Target, a bacterial YhcG N-terminal domain-containing protein: MSPTNPVSIQYASLLADIKQRIRHSQTKAWLSVNAELIRLYWEIGALIDARQRQEGWGTGVIPRLARDLHNELPEEKGFSERNIKRMLAFYRAYPTLEFVPLTVAQTEPSAEPSGKVPQPAALFTTGLIQALPWGHHALLMEKVKETDARQWYMRAAVEHGWSRSVLLMQIQSAAHVRQGQATSNALEQGTRRDTHLAGFGDAALGATGQSV

Starting design, a 69-residue minibinder: DELEIIEAIIKALEKQIKTLKKIRAEASKSGNPDLAEMIDKIIKKLEAILKFFKAQRRAEKREEEEEEQ

The two are predicted to dock like this:
């Protein structure tokens, strides 16, 4: 007589479990793609830094190659001169970065320090750096110069799933001084959405746009 | 040396593309075609950039050979 109550409850529970397993797999895969693109940009920044120290500031090889690439492939913004300068700044901000296999657990504040990094916060920051899209890093390097504040925003952005737009708004309102109470309300509105995934594709290749 | 920088960029791009191809294959095996398609678009963009740098390497090698004549 009531075939819909027990069957529909069990069916809804099964669907929720399947959807959760799919979302977990997609999140891990997206974080892995992001980490690889962040590594590429870091490595390019390291190459540029080494060349500039070797030859001084006068050489125009990298800017010339970037302009020629832009002329040949105008839709590829990942290697624009502006984005290459961001790669250099990124490497110089984090020159001892060690890339490790990324898991969701590594973005949690339970990391234990190892003896091979200089400070315990460096390992924690490494996981945060790999988890953030390139557009977030570009914004932080431009707007947040102080190291402790930048680390605070990286942690908050990962914990709360902030889009690039939300991150900018929090920076403009100096959320790190207020200690985050307003961000809890913003998180309640934006959690469980694909905030990390929404900015992922454009930001990962150097585009500065927001995904809609 | 310009050739040295171009070679280093080519090697970094080749390493990145190889790794992304592995992740794409894993996404396809786990039944995630939307992720695999997005990774494929990223790979294609990096391959176009790699082709550009390989052409620059070829041009730079020709220029060095002509200067030695």
């Amino acid at each position: 007589m009531s075939p819909t109550n027990p069957v529909s409850i069990q069916y809804a529970s099964l669907l929720a479990d399947i959807k959760q397993r799919i979302r977990h797999s997609q999140t891990k895969a997206w974080l892995s793609v992001n980490a690889e693109l962040i590594r590429l940009y870091w490595e390019i920044g390291a190459l540029i830094d080494a060349r500039q120290r070797q030859e001084g500031w006068g050489t125009g090889v990298i800017p010339r190659l970037a302009r020629d690439l832009h002329n040949e492939l105008p839709e590829e913004k990942g290697f624009s001169e502006r984005n290459i300068k961001r790669m250099l700044a990124f490497y110089r901000a984090y020159p001892t970065l060690e890339f490790v296999p990324l898991t969701v657990a590594q973005t949690e504040p339970s990391a234990e320090p190892s003896g091979k990094v200089p400070q315990p916060a460096a390992l924690f920051t490494t996981g945060l750096i790999q988890a953030l899209p390139w557009g977030h890093h570009a914004l932080l390097m431009e707007k947040v110069k102080e190291t402790d504040a930048r680390q605070w925003y990286m942690r908050a952005a990962v914990e709360h799933g902030w889009s690039r737009s939300v991150l900018l708004m929090q920076i403009q309102s100096a959320a790190h001084v207020r200690q985050g109470q307003a961000t809890s309300n913003a998180l309640e509105q934006g959690t469980r959405r694909d905030t990390h995934l929404a900015g992922f594709g454009d930001a990962a290749l150097g585009a500065t746009g927001q995904s809609v | 040396d310009e050739l040295e920088i171009i070679e280093a960029i080519i090697k970094a791009l080749e390493k990145q593309i190889k790794t992304l191809k592995k992740i794409r294959a894993e996404a396809s095996k786990s039944g995630n075609p939307d992720l695999a398609e997005m990774i494929d678009k990223i790979i294609k963009k990096l391959e176009a950039i790699l082709k550009f740098f390989k052409a620059q390497r070829r041009a730079e090698k020709r220029e060095e050979e002509e200067e030695e004549q």

The binder lays two helices against a largely helical site. Its first helix passes target Glu36, Leu40, Glu43, Leu47 and Arg51, while its second meets target Trp30, Leu65, Leu69, Glu76, Phe79 and Leu205. All structures and effects described here come from computation, not experiment. Each variant is built on, and compared with, the best design so far, called the incumbent.

## Variant 1: F52M

Problem: Is F52M predicted to impair binding to the target?

Solution: Yes, predicted binding is impaired. Binder Phe52 rests against target Asp68, Leu69 and Glu72, whereas the methionine variant cannot be placed reliably. A broad, rigid ring probably covers this surface better than a flexible chain.

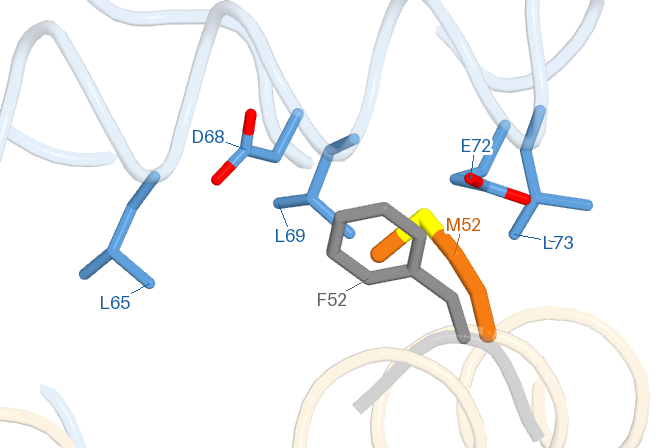
F52M near target Asp68, Leu69 and Glu72, with the old side chain gray, the new one orange and target residues blue. Each close-up shows one of several predicted models, with close polar atoms joined by dashes; the text goes by what most predictions agree on, which may be fewer bonds.

## Variant 2: A12F and K45R

Problem: Characterise the predicted binding outcome of A12F with K45R.

Solution: Predicted binding is impaired, and the pose becomes uncertain. In the incumbent, binder Ala12 grazes target Leu40 and Glu43, and binder Lys45 lies against target Glu76. A phenylalanine may not fit at position 12, but this pair alone cannot show which mutation is responsible.

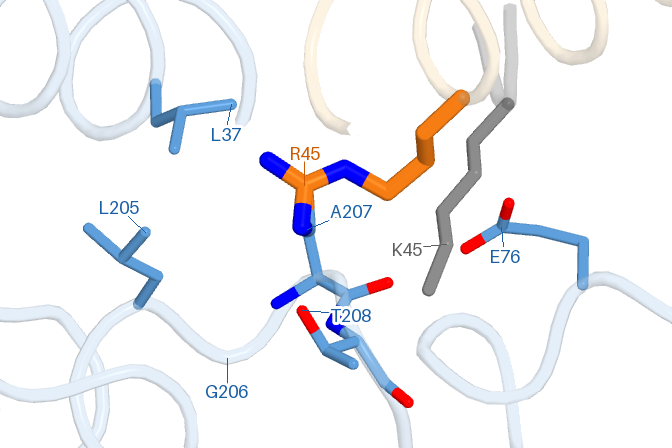
K45R near target Leu37, Glu76 and Leu205.

## Variant 3: K45R

Problem: How would you characterise the impact of K45R alone on the modelled bound state?

Solution: The modelled bound state is stabilised, and this variant becomes the incumbent. Where lysine merely lies against target Glu76, arginine forms a salt bridge with it and also packs against target Leu205. Its longer reach and flat, charged tip seem to suit this mixed surface. Binder Glu60 also gains a salt bridge to target Arg64. The result points to A12F as the liability in the previous variant.

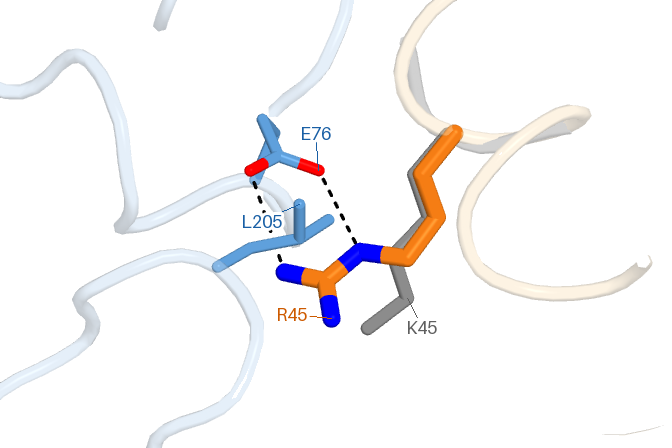
K45R beside target Glu76 and Leu205.

## Variant 4: I9M

Problem: In what direction, if any, would I9M move predicted binding?

Solution: Predicted binding moves sharply downward, with no dependable pose. Binder Ile9 only brushes target Leu47, which hardly explains so large a loss. Its branched shape may matter for packing within the binder.

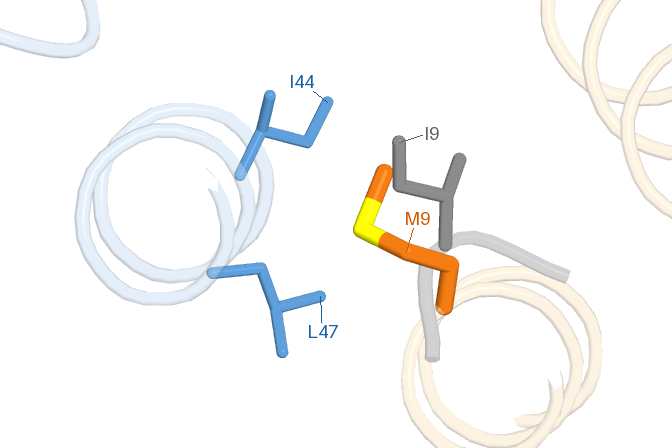
I9M near target Ile44 and Leu47.

## Variant 5: L20G

Problem: Is L20G expected to impair binding?

Solution: Yes, predicted binding is severely impaired. Binder Leu20 sits against target Val33, and with glycine no convincing complex emerges. Glycine removes the nonpolar side chain and favors helices poorly, so both packing and the first helix may suffer.

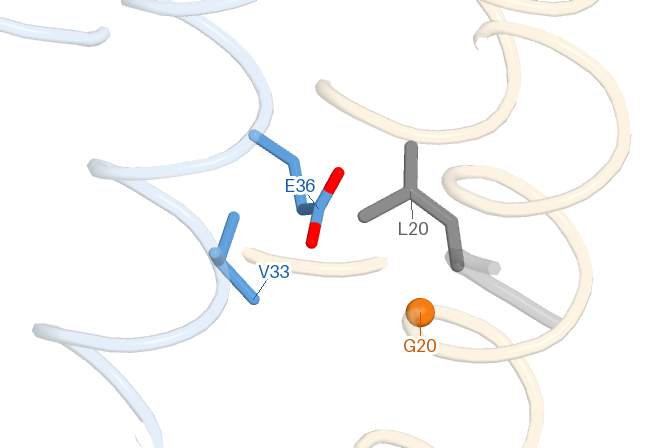
L20G near target Val33 and Glu36.

## Variant 6: I5E and T19M

Problem: Characterise the computed binding outcome of I5E with T19M.

Solution: Computed binding is greatly impaired, and the binder's placement is unresolved. In the incumbent, binder Ile5 packs against target Arg51 and Ile62, and binder Thr19 against target Glu36. Putting a charge into a partly nonpolar contact could be costly, even near an arginine, but the two mutations are not separated.

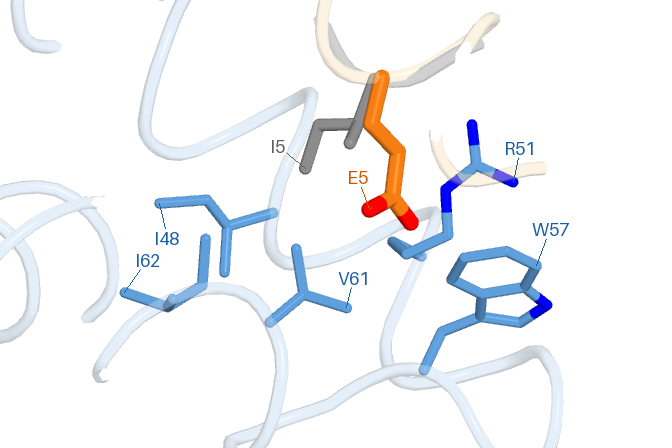
I5E, laid onto the earlier design's pose, near target Arg51, Trp57, Val61 and Ile62.

## Variant 7: E2G and R45I

Problem: What impact do E2G and R45I together have on the modelled bound state?

Solution: The modelled bound state is strongly destabilised, leaving no trustworthy pose. Binder Glu2 touches target Val61 and pairs with target Arg64, while binder Arg45 pairs with target Glu76 and touches Leu205. Neither replacement can form a salt bridge, and either or both may cause the decline.

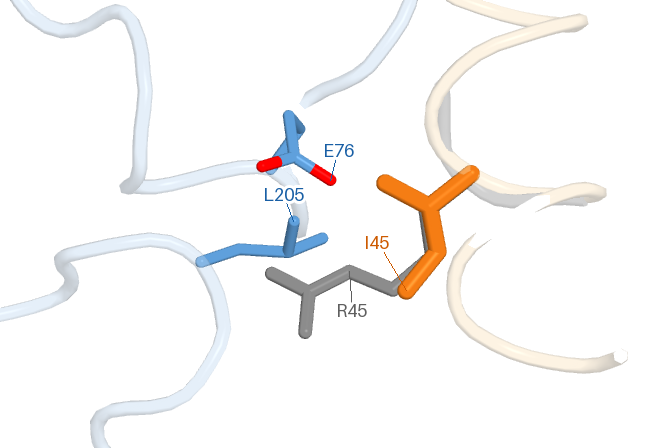
R45I, laid onto the earlier design's pose, near target Glu76 and Leu205.

## Variant 8: F53M

Problem: Which way, if any, would F53M move predicted binding?

Solution: Predicted binding moves downward. Methionine keeps the contact that binder Phe53 makes with target Leu65, and binder Ile49 even gains one with target Leu69. These contacts do not explain the loss, though the ring may fill the nonpolar space more snugly.

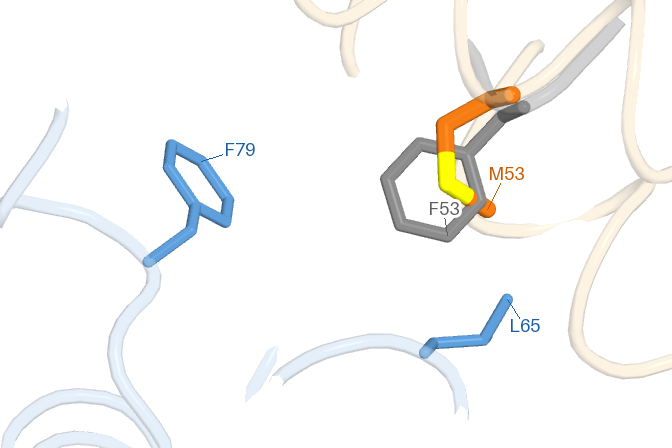
F53M near target Leu65 and Phe79.

## Variant 9: Q16Y and A48E

Problem: Are Q16Y and A48E together predicted to impair binding?

Solution: Yes, predicted binding is badly impaired, and the arrangement of the complex is left in doubt. Binder Gln16 packs against target Glu36 and Leu40 and hydrogen-bonds to both, while binder Ala48 touches target Leu73. A rigid tyrosine might disrupt those bonds, and a glutamate might sit poorly against leucine. Their shares of the loss are unknown.

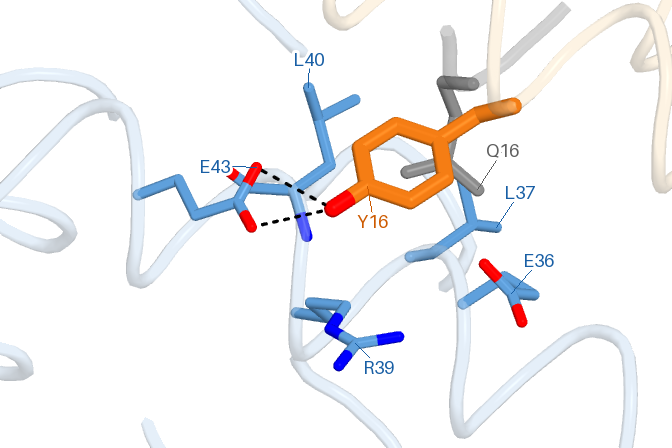
Q16Y near target Glu36, Arg39, Leu40 and Glu43.

## Variant 10: N32E and M38L

Problem: Characterise the expected binding outcome of N32E with M38L.

Solution: Expected binding is heavily impaired, and no clear pose is found. Binder Asn32, in the loop between the helices, touches target Gln26, and binder Met38 leans on target Trp30. Glutamate could disturb the turn, or branched leucine could fit the tryptophan less well; the pair cannot distinguish these ideas.

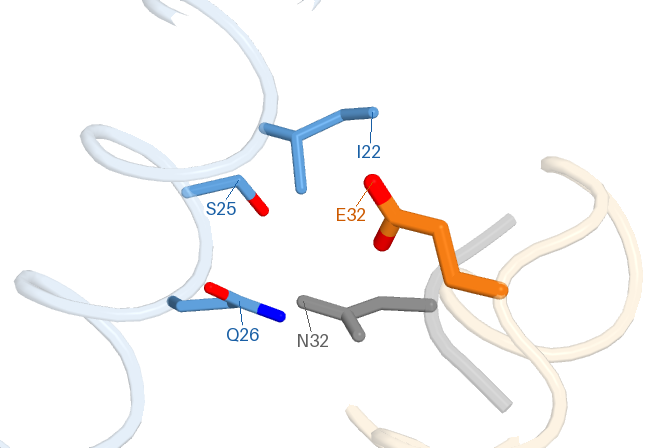
N32E near target Ile22, Ser25 and Gln26.

## Variant 11: L20A and E60F

Problem: How would you characterise the impact of L20A with E60F on the computed bound state?

Solution: The computed bound state is greatly destabilised, with no reliable placement. Alanine trims the side chain that meets target Val33, and phenylalanine cannot keep binder Glu60's salt bridge to target Arg64. Since alanine favors helices, the result fits a need for bulk at position 20, although E60F may contribute.

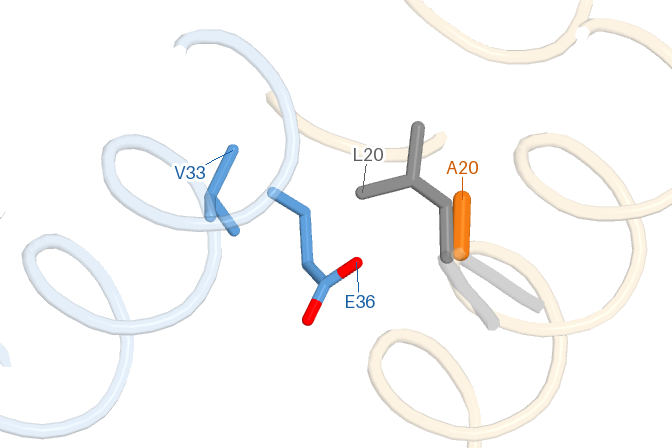
L20A, laid onto the earlier design's pose, near target Val33 and Glu36.

## Variant 12: E4Q and L35M

Problem: In what direction, if any, would E4Q with L35M move predicted binding?

Solution: Predicted binding moves upward, and both mutations join the incumbent. Binder Gln4 gives up glutamate's salt bridge to target Arg51 and finds no lasting contact. Binder Met35 keeps leucine's contact with target Ala29 and also reaches target Gln26. The extra reach plausibly helps, but neither mutation is tested alone.

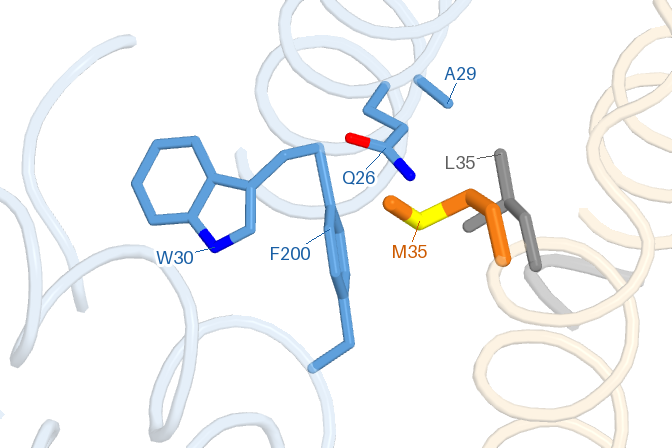
L35M near target Gln26, Ala29, Trp30 and Phe200.

## Variant 13: E2M

Problem: Is E2M predicted to impair binding?

Solution: Yes, predicted binding is severely impaired. Binder Glu2 touches target Val61 and forms a salt bridge with target Arg64, whereas methionine only lies against Arg64. Binder Gln56 also loses contact with target Leu65. In this setting, methionine apparently gives up the charge pair without finding packing to compensate.

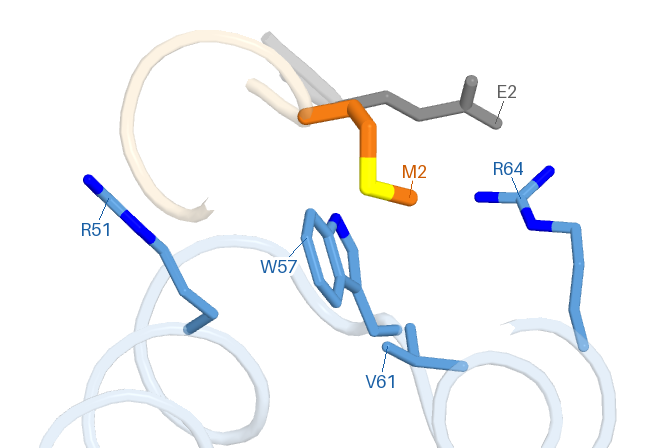
E2M near target Arg51, Trp57, Val61 and Arg64.

## Variant 14: E2M and Q16R

Problem: Characterise the predicted binding outcome of E2M with Q16R.

Solution: Predicted binding is improved, and the incumbent takes both mutations. Binder Arg16 trades glutamine's hydrogen bonds to target Glu36 for salt bridges with target Glu36 and Glu43, while still packing against Leu40. The nearby acids seem to outweigh its closeness to the like-charged target Arg39, and the loss of binder Lys15's bridge to Glu43. Binder Met2 now settles on target Val61 and Leu65. Adding Q16R thus more than offsets the cost of E2M, though Q16R by itself remains untested.

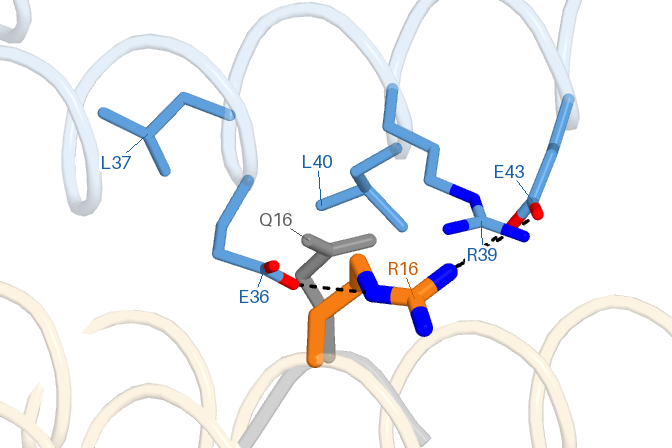
Q16R near target Glu36, Arg39, Leu40 and Glu43.

## Variant 15: D1S and L20I

Problem: What impact do D1S and L20I together have on the modelled bound state?

Solution: The modelled bound state is about as stable as before, so the incumbent stays. Binder Ser1 skims target Arg51, as aspartate does, and also Trp57. Binder Ile20 keeps leucine's contact with target Glu36 but not Val33. Binder Met2 slips off target Leu65, and binder Arg16 no longer packs against Glu36. Nonpolar bulk at position 20 may matter more than the particular Val33 contact.

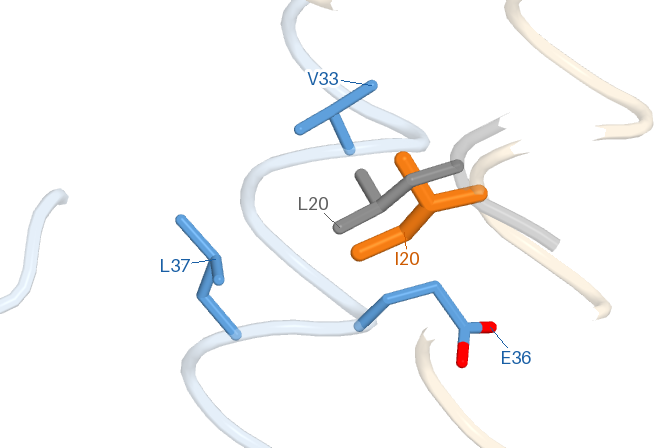
L20I near target Val33, Glu36 and Leu37.

## Variant 16: A8V

Problem: Which way, if any, would A8V move predicted binding?

Solution: Predicted binding moves downward. Both side chains touch target Leu47, and binder Asp1 and Gln4 gain polar contacts with target Arg51, although Asp1 also nears the like-charged target Glu55. The contacts give no clear cause. Valine may crowd a close fit, and it favors helices less than alanine.

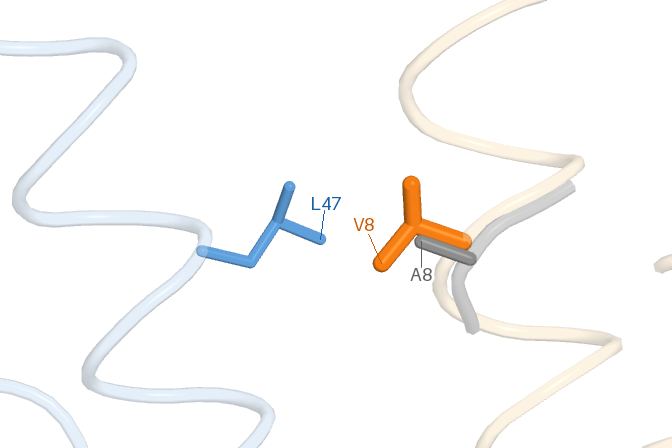
A8V beside target Leu47.

## Variant 17: D1S

Problem: Is D1S alone expected to impair binding?

Solution: No; predicted binding is left essentially intact, and the incumbent is retained. Binder Asp1 only grazes target Arg51, while serine hydrogen-bonds to it through the backbone. The side chain at this terminus appears to matter little, which suggests that L20I is roughly neutral too.

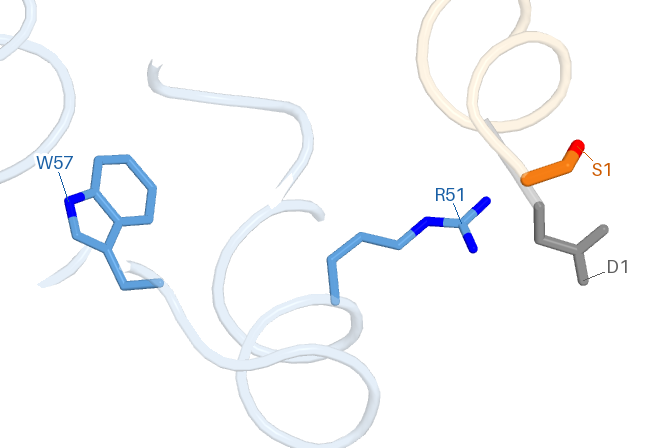
D1S near target Arg51 and Trp57.

## The resulting design

The best design overall is variant 14, which carries E2M, E4Q, Q16R, L35M and K45R. Its modelled interface is confident, and it is predicted to bind far better than the starting design.

Its sequence: DMLQIIEAIIKALEKRIKTLKKIRAEASKSGNPDMAEMIDKIIKRLEAILKFFKAQRRAEKREEEEEEQ

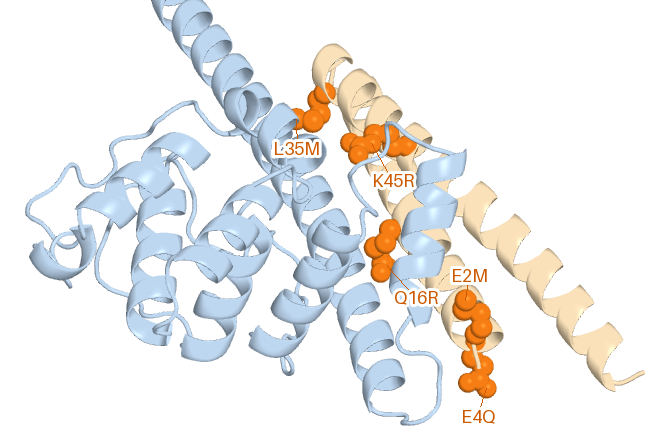
The whole final complex, with the target pale blue, the binder pale orange and side chains that differ from the start as orange spheres.

## What this target wants

The predictions favor long, positive side chains facing the target's acids: binder Arg45 at target Glu76 and Leu205, and binder Arg16 between target Glu36 and Glu43. Methionine at binder position 2 is favored only in the company of Arg16.

Nonpolar packing carries much of the remaining modelled interface. The predictions prefer aromatic rings at binder positions 52 and 53, against target Leu69 and Phe79 respectively, and leucine or isoleucine at position 20. They favor keeping binder Ile9, and small alanines at position 8 and probably 12. Binder Met35, adopted together with Gln4, meets target Ala29, Trp30 and Leu197 in the final model. Binder Leu13, Ile23, Ile39, Ile42 and Ile49 add packing but are never varied, while position 1 accepts aspartate or serine.

The predictions disfavor stripping the side chain from position 20, enlarging the close-fitting alanines, and substituting methionine for Ile9 or either phenylalanine. Mutations at binder positions 5, 19, 32, 38, 48 and 60 appear only in unfavorable pairs, so they warrant caution, but their individual effects remain unknown.